The target is a bacterial dTTP/UTP pyrophosphatase, an enzyme that hydrolyses these nucleotides. Its site spans loops, helices and a short stretch of strand, and mixes acidic and basic side chains with nonpolar patches. The binder is an antibody Fv, numbered sequentially along VH and along VL. Structures and binding outcomes here are model predictions, and experiments might show otherwise.

Target: MSTLEDPTSLVLASASPRRRDLLSQLGLRFHVAAADLDETPLRGEAADTYVLRLARAKAHAVAERFPEAWVLAADTTVALGPELLGKPADPGEARHMLRRLSGQTHAVYTGVALAGRAEAATVVRTGVTFRTLSDGEIDWYVGTGEPLDKAGAYAVQGRGGFLVASLDGSPTNVIGLPLGETLELLKRSGMRLPWSAP

Starting design: VH: EVKLQQSGAELVKPGASVKLSCTASGFGKSESTYHWVKQRPGQGLEWIGRIDLYDNDIKYDPKFQGKATITVDMYSNIAYLRLTSLTSEDTAVYYCGRENDETAKLLWGAGTTVTVSS VL: DIELTQSPSSVPVTLGESVSISCRSSTSLEDSNGNVELYWFLQRPGQSPQLLIYYVSNRASGVSDRFSGSGSGTDFTLRISRVEAGDFGVYYCLQMTYLPLTFGSGTKLEIK

Predicted complex (target, then binder):
């Protein structure tokens, strides 16, 4: 196993294309590594506790291979009140989820954790308010196939953007990584950012 | 955790079409992409294409465009590979794979044997 | 298309020996972040491919620490220490950095 030779190295503990794209757009260079973890929520686990637990677990697992790097991990979930919304199992469940979210405000939570060179974590919440949706709109959207591999049966970045009336909080959090809060966590942990003077 | 079940062996005539299926079970939070791969008898592996379920993006190796069509039944979450205008060159084992976009793992099914016989 | 050339194409090995398998790319496999999506698989006779290594050097879950991967740029190596009976078969590298995805030519590990 190779170890990183640069003590300022950043490792993203996720292969997710969305998270990689977000960090790349900011000009950050990073290695990608991941750990295979059980991501099942514990019974009755609150959304903020759940995402924080998984983000920390991912970061620590990868940091065993990269103990001198900033190892960044994240985990995201959709919650309606106390209920965690996963991917729908079929189109019927997708329709049901969308009806439940219609005209309501739900929350997207992301845990963000650092391990290795630094130890830190935070949880970020974004409120997402849907328009009141007709059955026709729901049927059309489910028919696109987009809901079927998405937590909460929608993607704000895709066609599901038309469902959303407003966002309260980080919009990148809804995609999968709250960039403002993540960069602040990295900054506070001693990482030099591209806009900082040497 | 994720298991891939592929459809049974096919014996087909030249010029015909065949549709192969791949069903994932134990579907996790982060598995978003199906891949299809061809292996002719005694030969290496060839990537045919993929579908990324996140945005329904389909990519093919150019040499399989026109030969292969990848689809997914969003209702049943079954991936399909359709092969057309079959020739003896299409006699092969066809593997489906499932990529976990969080961990980068790529797991394969047991394969489906297609035999094109005159 | 990126070509991956594996060498040797075949290698006879005595149980307990160590062996190295090479995968050379026609162009750099680094993305804009310096990451390389280079995979190694073992295909045992009559079986589907089994993932061994992802992203050059990361072992998949359940894979023995006798397997290690290394490399950068265009040159990659899979090392197998203390070869066991279950290690015989054909080894393939796969690059997933650039489309179309391409497999290496394969290296057959045989009993000497």
């Amino acid at each position: 196993m190779s170890t990183l030779e640069d003590p300022t190295s950043l490792v993203l503990a996720s292969a997710s294309p969305r998270r990689r794209d977000l960090l790349s757009q900011l000009g950050l260079r990073f290695h990608v590594a991941a750990a295979d973890l059980d991501e099942t929520p514990l019974r009755g686990e609150a959304a903020d506790t759940y995402v924080l637990r998984l983000a920390r677990a991912k970061a620590h697992a990868v940091a065993e291979r990269f103990p001198e790097a900033w190892v960044l991990a994240a985990d995201t979930t959709v919650a309606l009140g106390p209920e965690l919304l996963g991917k729908p199992a079929d189109p019927g469940e997708a329709r049901h989820m969308l009806r439940r979210l219609s005209g309501q405000t739900h929350a997207v939570y992301t845990g963000v954790a650092l391990a290795g060179r630094a130890e830190a974590a935070t949880v970020v919440r974004t409120g997402v308010t849907f328009r009141t949706l007709s059955d026709g709109e729901i049927d059309w959207y489910v028919g696109t196939g987009e809901p079927l591999d998405k937590a909460g049966a929608y993607a704000v970045q895709g066609r599901g953007g038309f469902l959303v009336a407003s966002l309260d909080g980080s919009p990148t959090n809804v995609i999968g990584l709250p960039l403002g809060e993540t960069l602040e966590l990295l900054k506070r942990s001693g990482m030099r950012l591209p806009w900082s003077a040497p | 955790e994720v298991k891939l079940q592929q459809s049974g062996a096919e014996l087909v005539k030249p010029g015909a079409s065949v549709k192969l299926s791949c069903t994932a079970s134990g579907f996790g939070k982060s598995e978003s992409t199906y891949h299809w791969v061809k292996q002719r008898p005694g030969q290496g592996l060839e990537w045919i294409g993929r579908i990324d379920l996140y945005d329904n993006d389909i990519k093919y190796d150019p040499k399989f465009q026109g030969k292969a069509t990848i689809t997914v039944d969003m209702y049943s979450n079954i991936a399909y590979l359709r092969l057309t205008s079959l020739t003896s060159e299409d006699t092969a084992v066809y593997y489906c794979g499932r990529e976990n976009d969080e961990t980068a793992k790529l797991l394969w099914g047991a394969g489906t044997t297609v035999t094109v016989s005159s | 298309d990126i070509e991956l050339t594996q060498s040797p194409s075949s290698v006879p090995v005595t149980l307990g020996e160590s062996v190295s398998i090479s995968c050379r790319s026609s162009t750099s496999l680094e993305d804009s972040n310096g990451n390389v999506e280079l995979y190694w698989f073992l295909q045992r006779p009559g079986q589907s491919p089994q993932l061994l290594i992802y992203y050059v050097s990361n072992r998949a879950s359940g894979v023995s620490d006798r397997f290690s991967g290394s490399g950068s740029g265009t040159d990659f190596t899979l090392r197998i220490s203390r070869v066991e009976a279950g290690d015989f078969g054909v080894y393939y590298c796969l690059q997933m950095t650039y489309l179309p995805l391409t497999f290496g030519s394969g290296t057959k590990l045989e009993i000497k």

## Trial 1

VH Y54F with VL N33L scores below the starting design. In CDR-H2, Phe54 still lies against target Arg18 and Lys150 and reaches Gln157, but loses a backbone hydrogen bond to Asp149. In CDR-L1, Leu33 keeps contact with target Phe30 but lacks the amide that bonded to Ser24. Either loss may matter, and the starting design remains the working design.

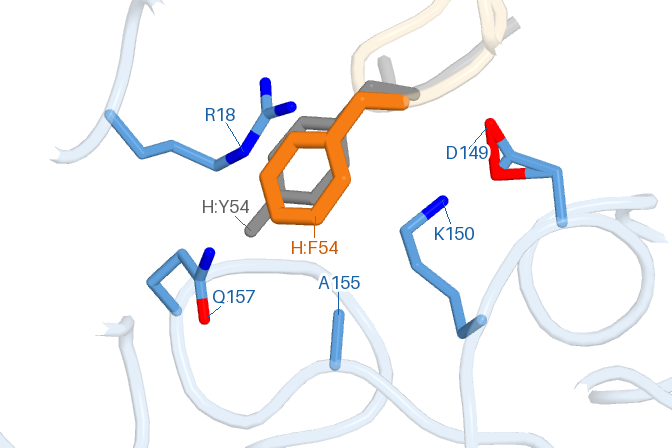
VH Y54F near target Arg18, Asp149 and Lys150, with the old side chain gray, the new one orange and target residues blue. Throughout, dashed lines are the polar contacts of just the one model drawn; only those that persist from model to model count as bonds in the text.

## Trial 2

VH K29R with VL S57P comes out ahead in the prediction. In CDR-H1, Arg29 preserves the lysine's salt bridge to target Asp75 and hydrogen bonds to Tyr50, Thr76 and Lys87. It adds a salt bridge to Glu39 and rests against Tyr50, plausibly because its broad guanidinium group can serve both acids. Pro57 in CDR-L2 only grazes target His31, although neighbouring VL Asn58 gains contacts with Val32 and Ala33. Both substitutions enter the working design.

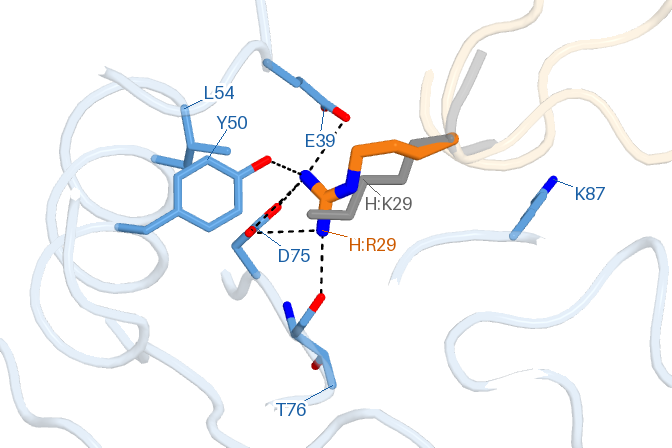
VH K29R among target Glu39, Tyr50, Asp75, Thr76 and Lys87.

## Trial 3

VH R29K with VH E102D scores far below the working design. No reliable pose emerges. Glu102 in CDR-H3 had formed salt bridges with target Arg19 and Lys58 and hydrogen bonds with Ser14 and Ala15. Shortening it while returning to lysine at 29 may weaken two anchors at once.

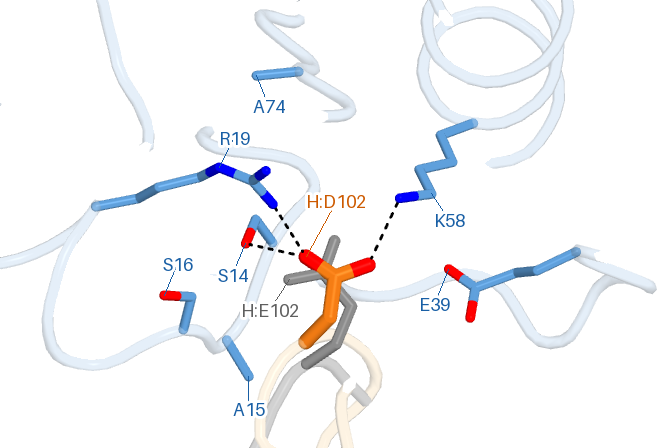
VH E102D near target Ser14, Ala15, Arg19 and Lys58.

## Trial 4

VH R29N with VL N58M is expected to hurt. Short, neutral Asn29 contacts only target Lys87, giving up both salt bridges. Met58 lies against target Ala33 and Arg65 but cannot reproduce the asparagine's hydrogen bonds to Arg65 and the Val32 backbone.

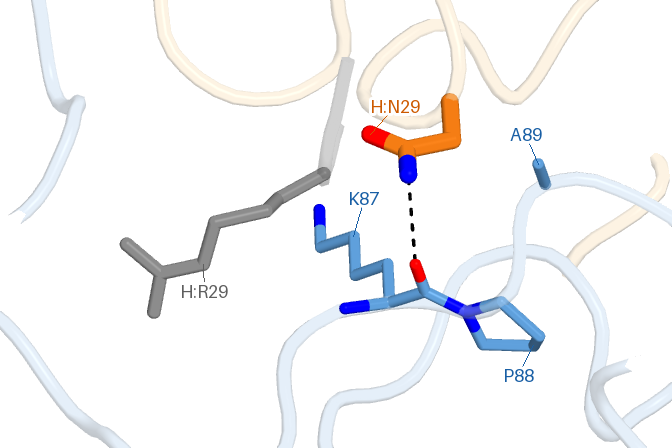
VH R29N near target Lys87, Pro88 and Ala89, with the old binder laid onto the new pose.

## Trial 5

VH D101K, VH A104L and VL S61G together are predicted to be very harmful. In CDR-H3, Lys101 keeps contact with target Pro17 but loses the aspartate's salt bridge to Arg18 and backbone bond to Ser16. Leu104 sits more firmly against target Ala15, while Gly61 in CDR-L2 retains little contact with Asp36. The charge reversal beside Arg18 is the likeliest cause.

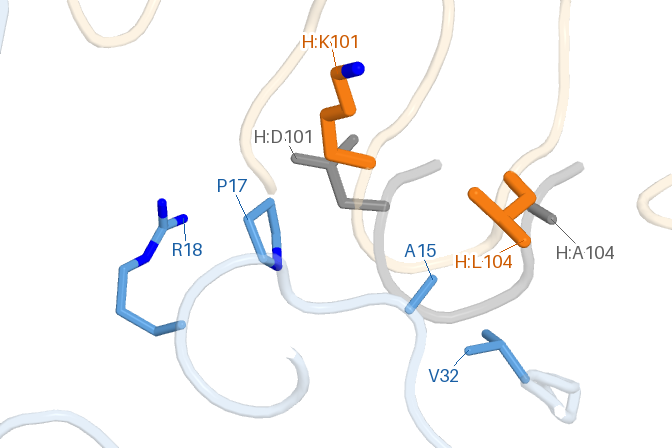
VH D101K and A104L near target Ala15, Pro17 and Arg18.

## Trial 6

VH N56R, VH E102D and VL P57F give what is expected to be a weaker binder. Arg56 in CDR-H2 bonds to the target Thr144 backbone, and Phe57 reaches Leu4. Asp102, however, loses the salt bridges to target Arg19 and Lys58 and sits near the like-charged Glu39, which probably outweighs those gains.

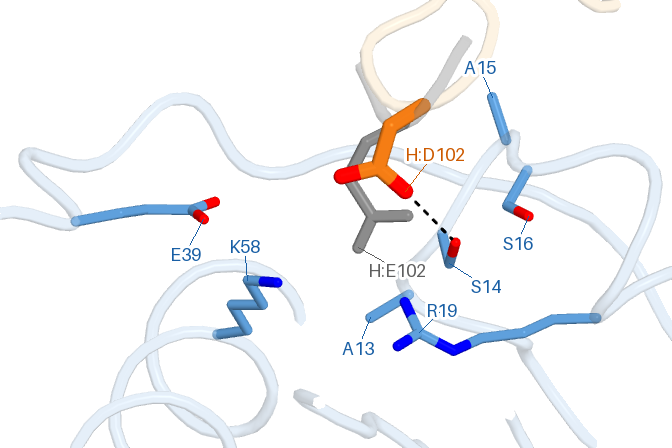
VH E102D near target Ser14, Arg19, Glu39 and Lys58.

## Trial 7

VH S32T, VH L53R and VL Y55R score far below the working design. The complex cannot be placed with confidence. VH Ser32 had brushed target Asp149, Leu53 had rested against it, and VL Tyr55 had bonded to Arg20 and covered Val32. Arginine at VL 55 might repel Arg20, though its effect is not isolated.

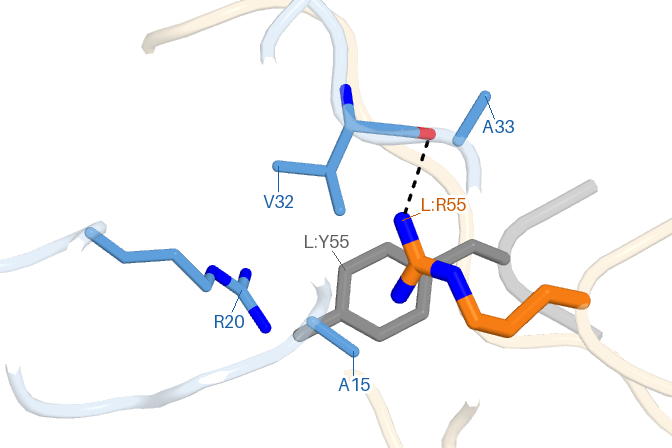
VL Y55R near target Ala15, Arg20 and Val32.

## Trial 8

With VH D101I and VL Y54R, the design falls far behind in the prediction. Its pose is uncertain. Isoleucine cannot replace the salt bridge to target Arg18, and the framework substitution removes a tyrosine that bonded to the target Ala34 backbone.

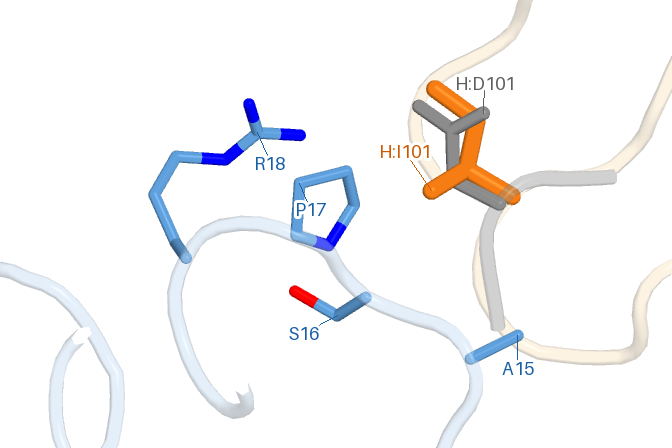
VH D101I near target Ser16, Pro17 and Arg18.

## Trial 9

VH R29N, E102Y and T103K are expected to hurt severely. The model finds no dependable binding mode. The first two remove the charges that paired with target Glu39, Asp75, Arg19 and Lys58, a plausible explanation. Thr103 had only skimmed target Ala15 and Ala34 through Asp36.

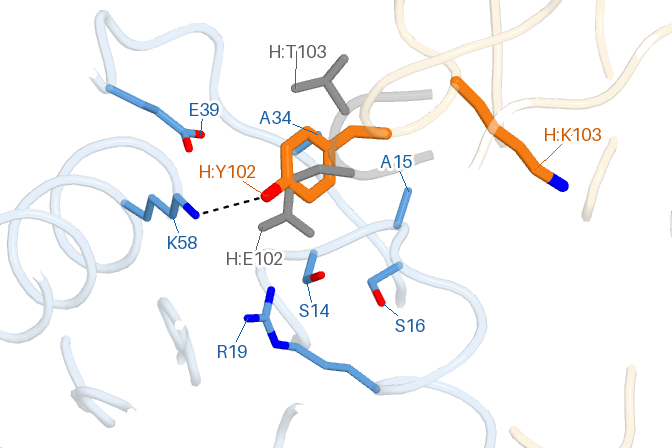
VH E102Y and T103K near target Arg19, Ala34, Glu39 and Lys58.

## Trial 10

VH E102D with VL N35D is predicted to be very harmful. No pose is trustworthy enough to inspect. Asn35 in CDR-L1 had bonded to the backbone of target Phe30 and Val32. Aspartate there may bury an unpaired charge, compounding the shorter reach at VH 102.

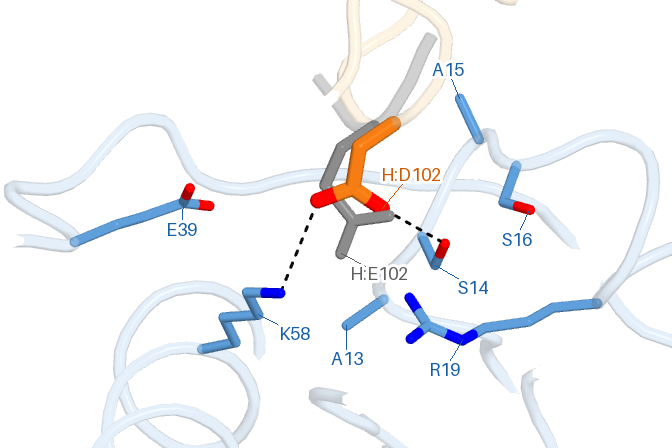
VH E102D near target Ala15, Arg19 and Lys58.

## Trial 11

VH E102D with VL P57F scores below the working design. This time Asp102 keeps both salt bridges, though it fits less closely against target Ser14 and again lies near Glu39. Phe57 contacts target Thr3 and His31. Aspartate can evidently reach the basic pair in some poses, and the contacts do not fully explain the decline.

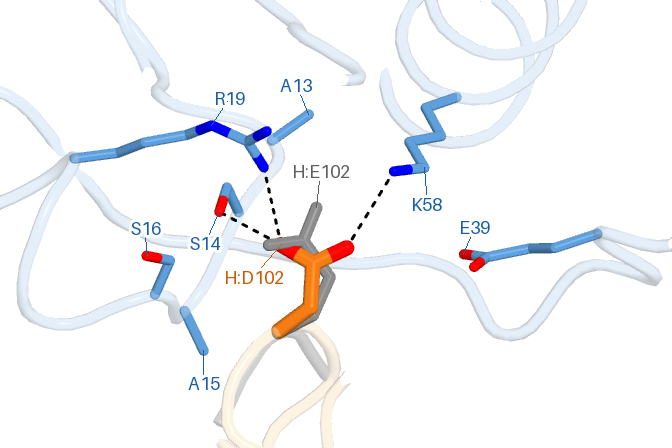
VH E102D among target Ser14, Arg19, Glu39 and Lys58.

## Trial 12

VH R29N with VH Y54M comes out behind in the prediction. Asn29 makes only glancing contact with target Lys87 and Asp149, leaving the arginine's network unfilled. Met54 lies along target Pro17, Arg18 and Lys150 but loses the backbone bond to Lys150. VL Asn35 also loses its hydrogen bonds to the target.

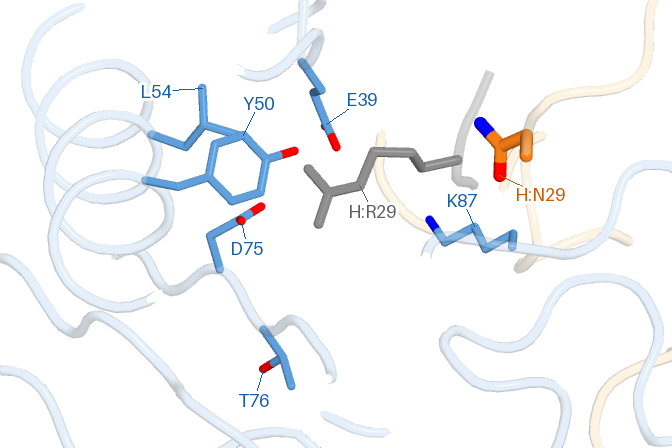
VH R29N near target Glu39, Tyr50, Asp75 and Lys87.

## Trial 13

VH R29E with VL Y54V is expected to yield a weaker binder. Glu29 keeps only the backbone bond to target Lys87, consistent with an acid being unsuited to Glu39 and Asp75. Val54 has no lasting target contact, so the tyrosine's bond to Ala34 disappears too.

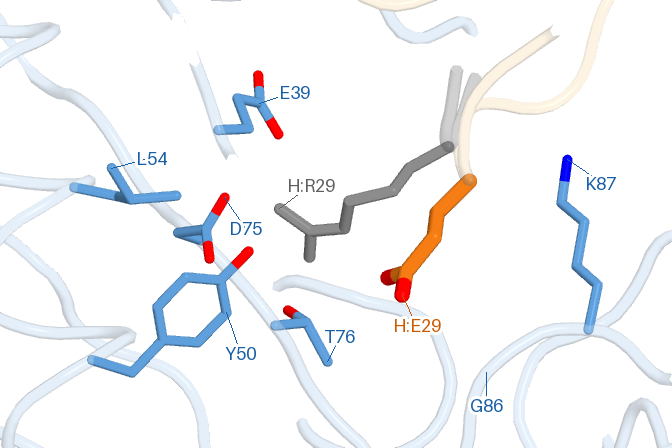
VH R29E near target Glu39, Asp75 and Lys87.

## Trial 14

VH E102T with VL Y55L scores far below the working design. The prediction offers no credible pose. Threonine lacks the charge that engaged target Arg19 and Lys58, and leucine lacks the hydroxyl that bonded to Arg20. None of the substitutions since trial 2 has been kept.

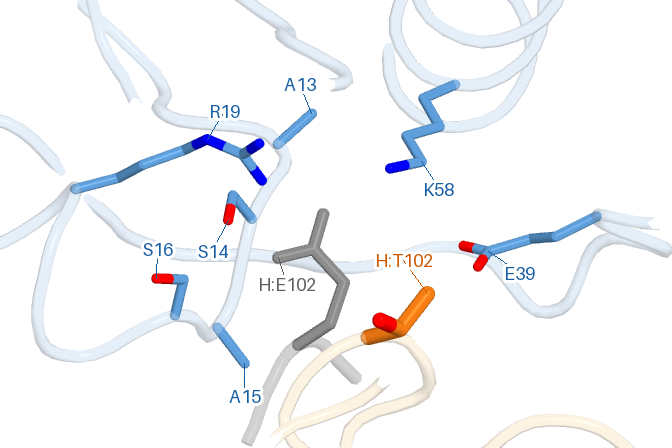
VH E102T near target Ser14, Arg19 and Lys58.

## Trial 15

VL N35V, L99F and L101Y are together predicted to be helpful. Val35 trades the asparagine's hydrogen bonds for nonpolar contact with target Phe30 and Val32, which may suit this patch. Nearby, VL Glu30 gains a salt bridge to target Arg29. Neither CDR-L3 position contacts the target steadily before or after, so any contribution is probably indirect. All three are carried forward.

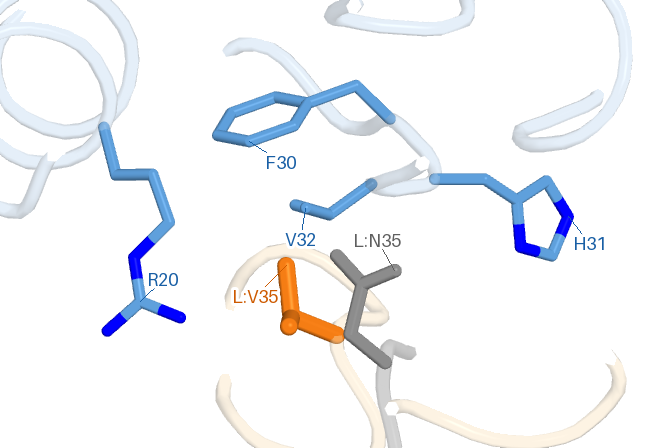
VL N35V near target Phe30, His31 and Val32.

## Trial 16

VH N56L with VH N100D scores above the working design. Leu56, like the asparagine, only brushes target Thr144, and position 100 in CDR-H3 makes no steady target contact as either residue. VH Glu102 moves out of the close approach to target Glu39 seen after trial 15, but the contacts leave the gain largely unexplained. Both substitutions are kept.

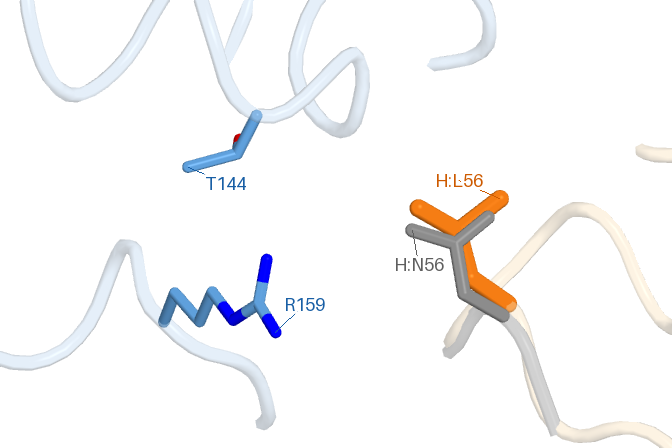
VH N56L near target Thr144 and Arg159.

## What the predictions favor

The best design comes from trial 16 and carries VH K29R, N56L and N100D with VL N35V, S57P, L99F and L101Y. It is expected to be a much stronger binder than the start, and its interface is modelled with confidence.

Final design: VH: EVKLQQSGAELVKPGASVKLSCTASGFGRSESTYHWVKQRPGQGLEWIGRIDLYDLDIKYDPKFQGKATITVDMYSNIAYLRLTSLTSEDTAVYYCGREDDETAKLLWGAGTTVTVSS VL: DIELTQSPSSVPVTLGESVSISCRSSTSLEDSNGVVELYWFLQRPGQSPQLLIYYVPNRASGVSDRFSGSGSGTDFTLRISRVEAGDFGVYYCLQMTYFPYTFGSGTKLEIK

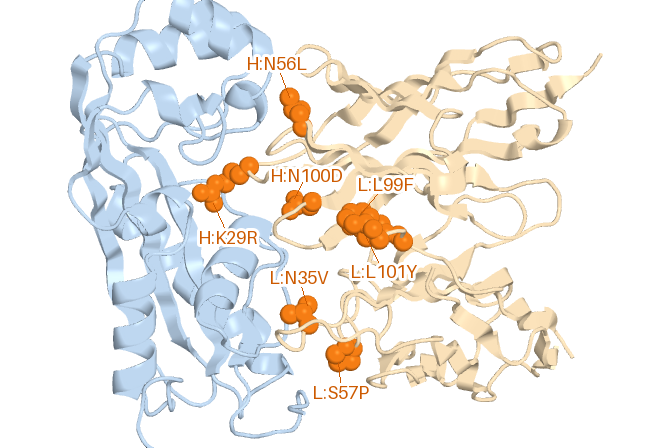
The final complex, with the target pale blue, the binder pale orange and side chains that differ from the start as orange spheres.

Because substitutions were made in groups, preferences at single positions are inferences. The predictions chiefly favor matched charges with adequate reach: arginine at VH 29 for target Glu39 and Asp75, aspartate at VH 101 for Arg18, and glutamate at VH 102 for Arg19 and Lys58.

Around these anchors they favor tyrosines at VH 54, VL 54 and VL 55, whose rings and hydroxyls engage the target near Lys150, Ala34 and Arg20, respectively. Asparagines at VL 33 and VL 58 supply hydrogen bonds to target Ser24 and Arg65, and a small nonpolar side chain at VL 35 suits Phe30 and Val32. The changes to avoid, on these predictions, are shortening, neutralising or reversing the charged anchors, replacing the interface tyrosines, and placing an acid at VL 35.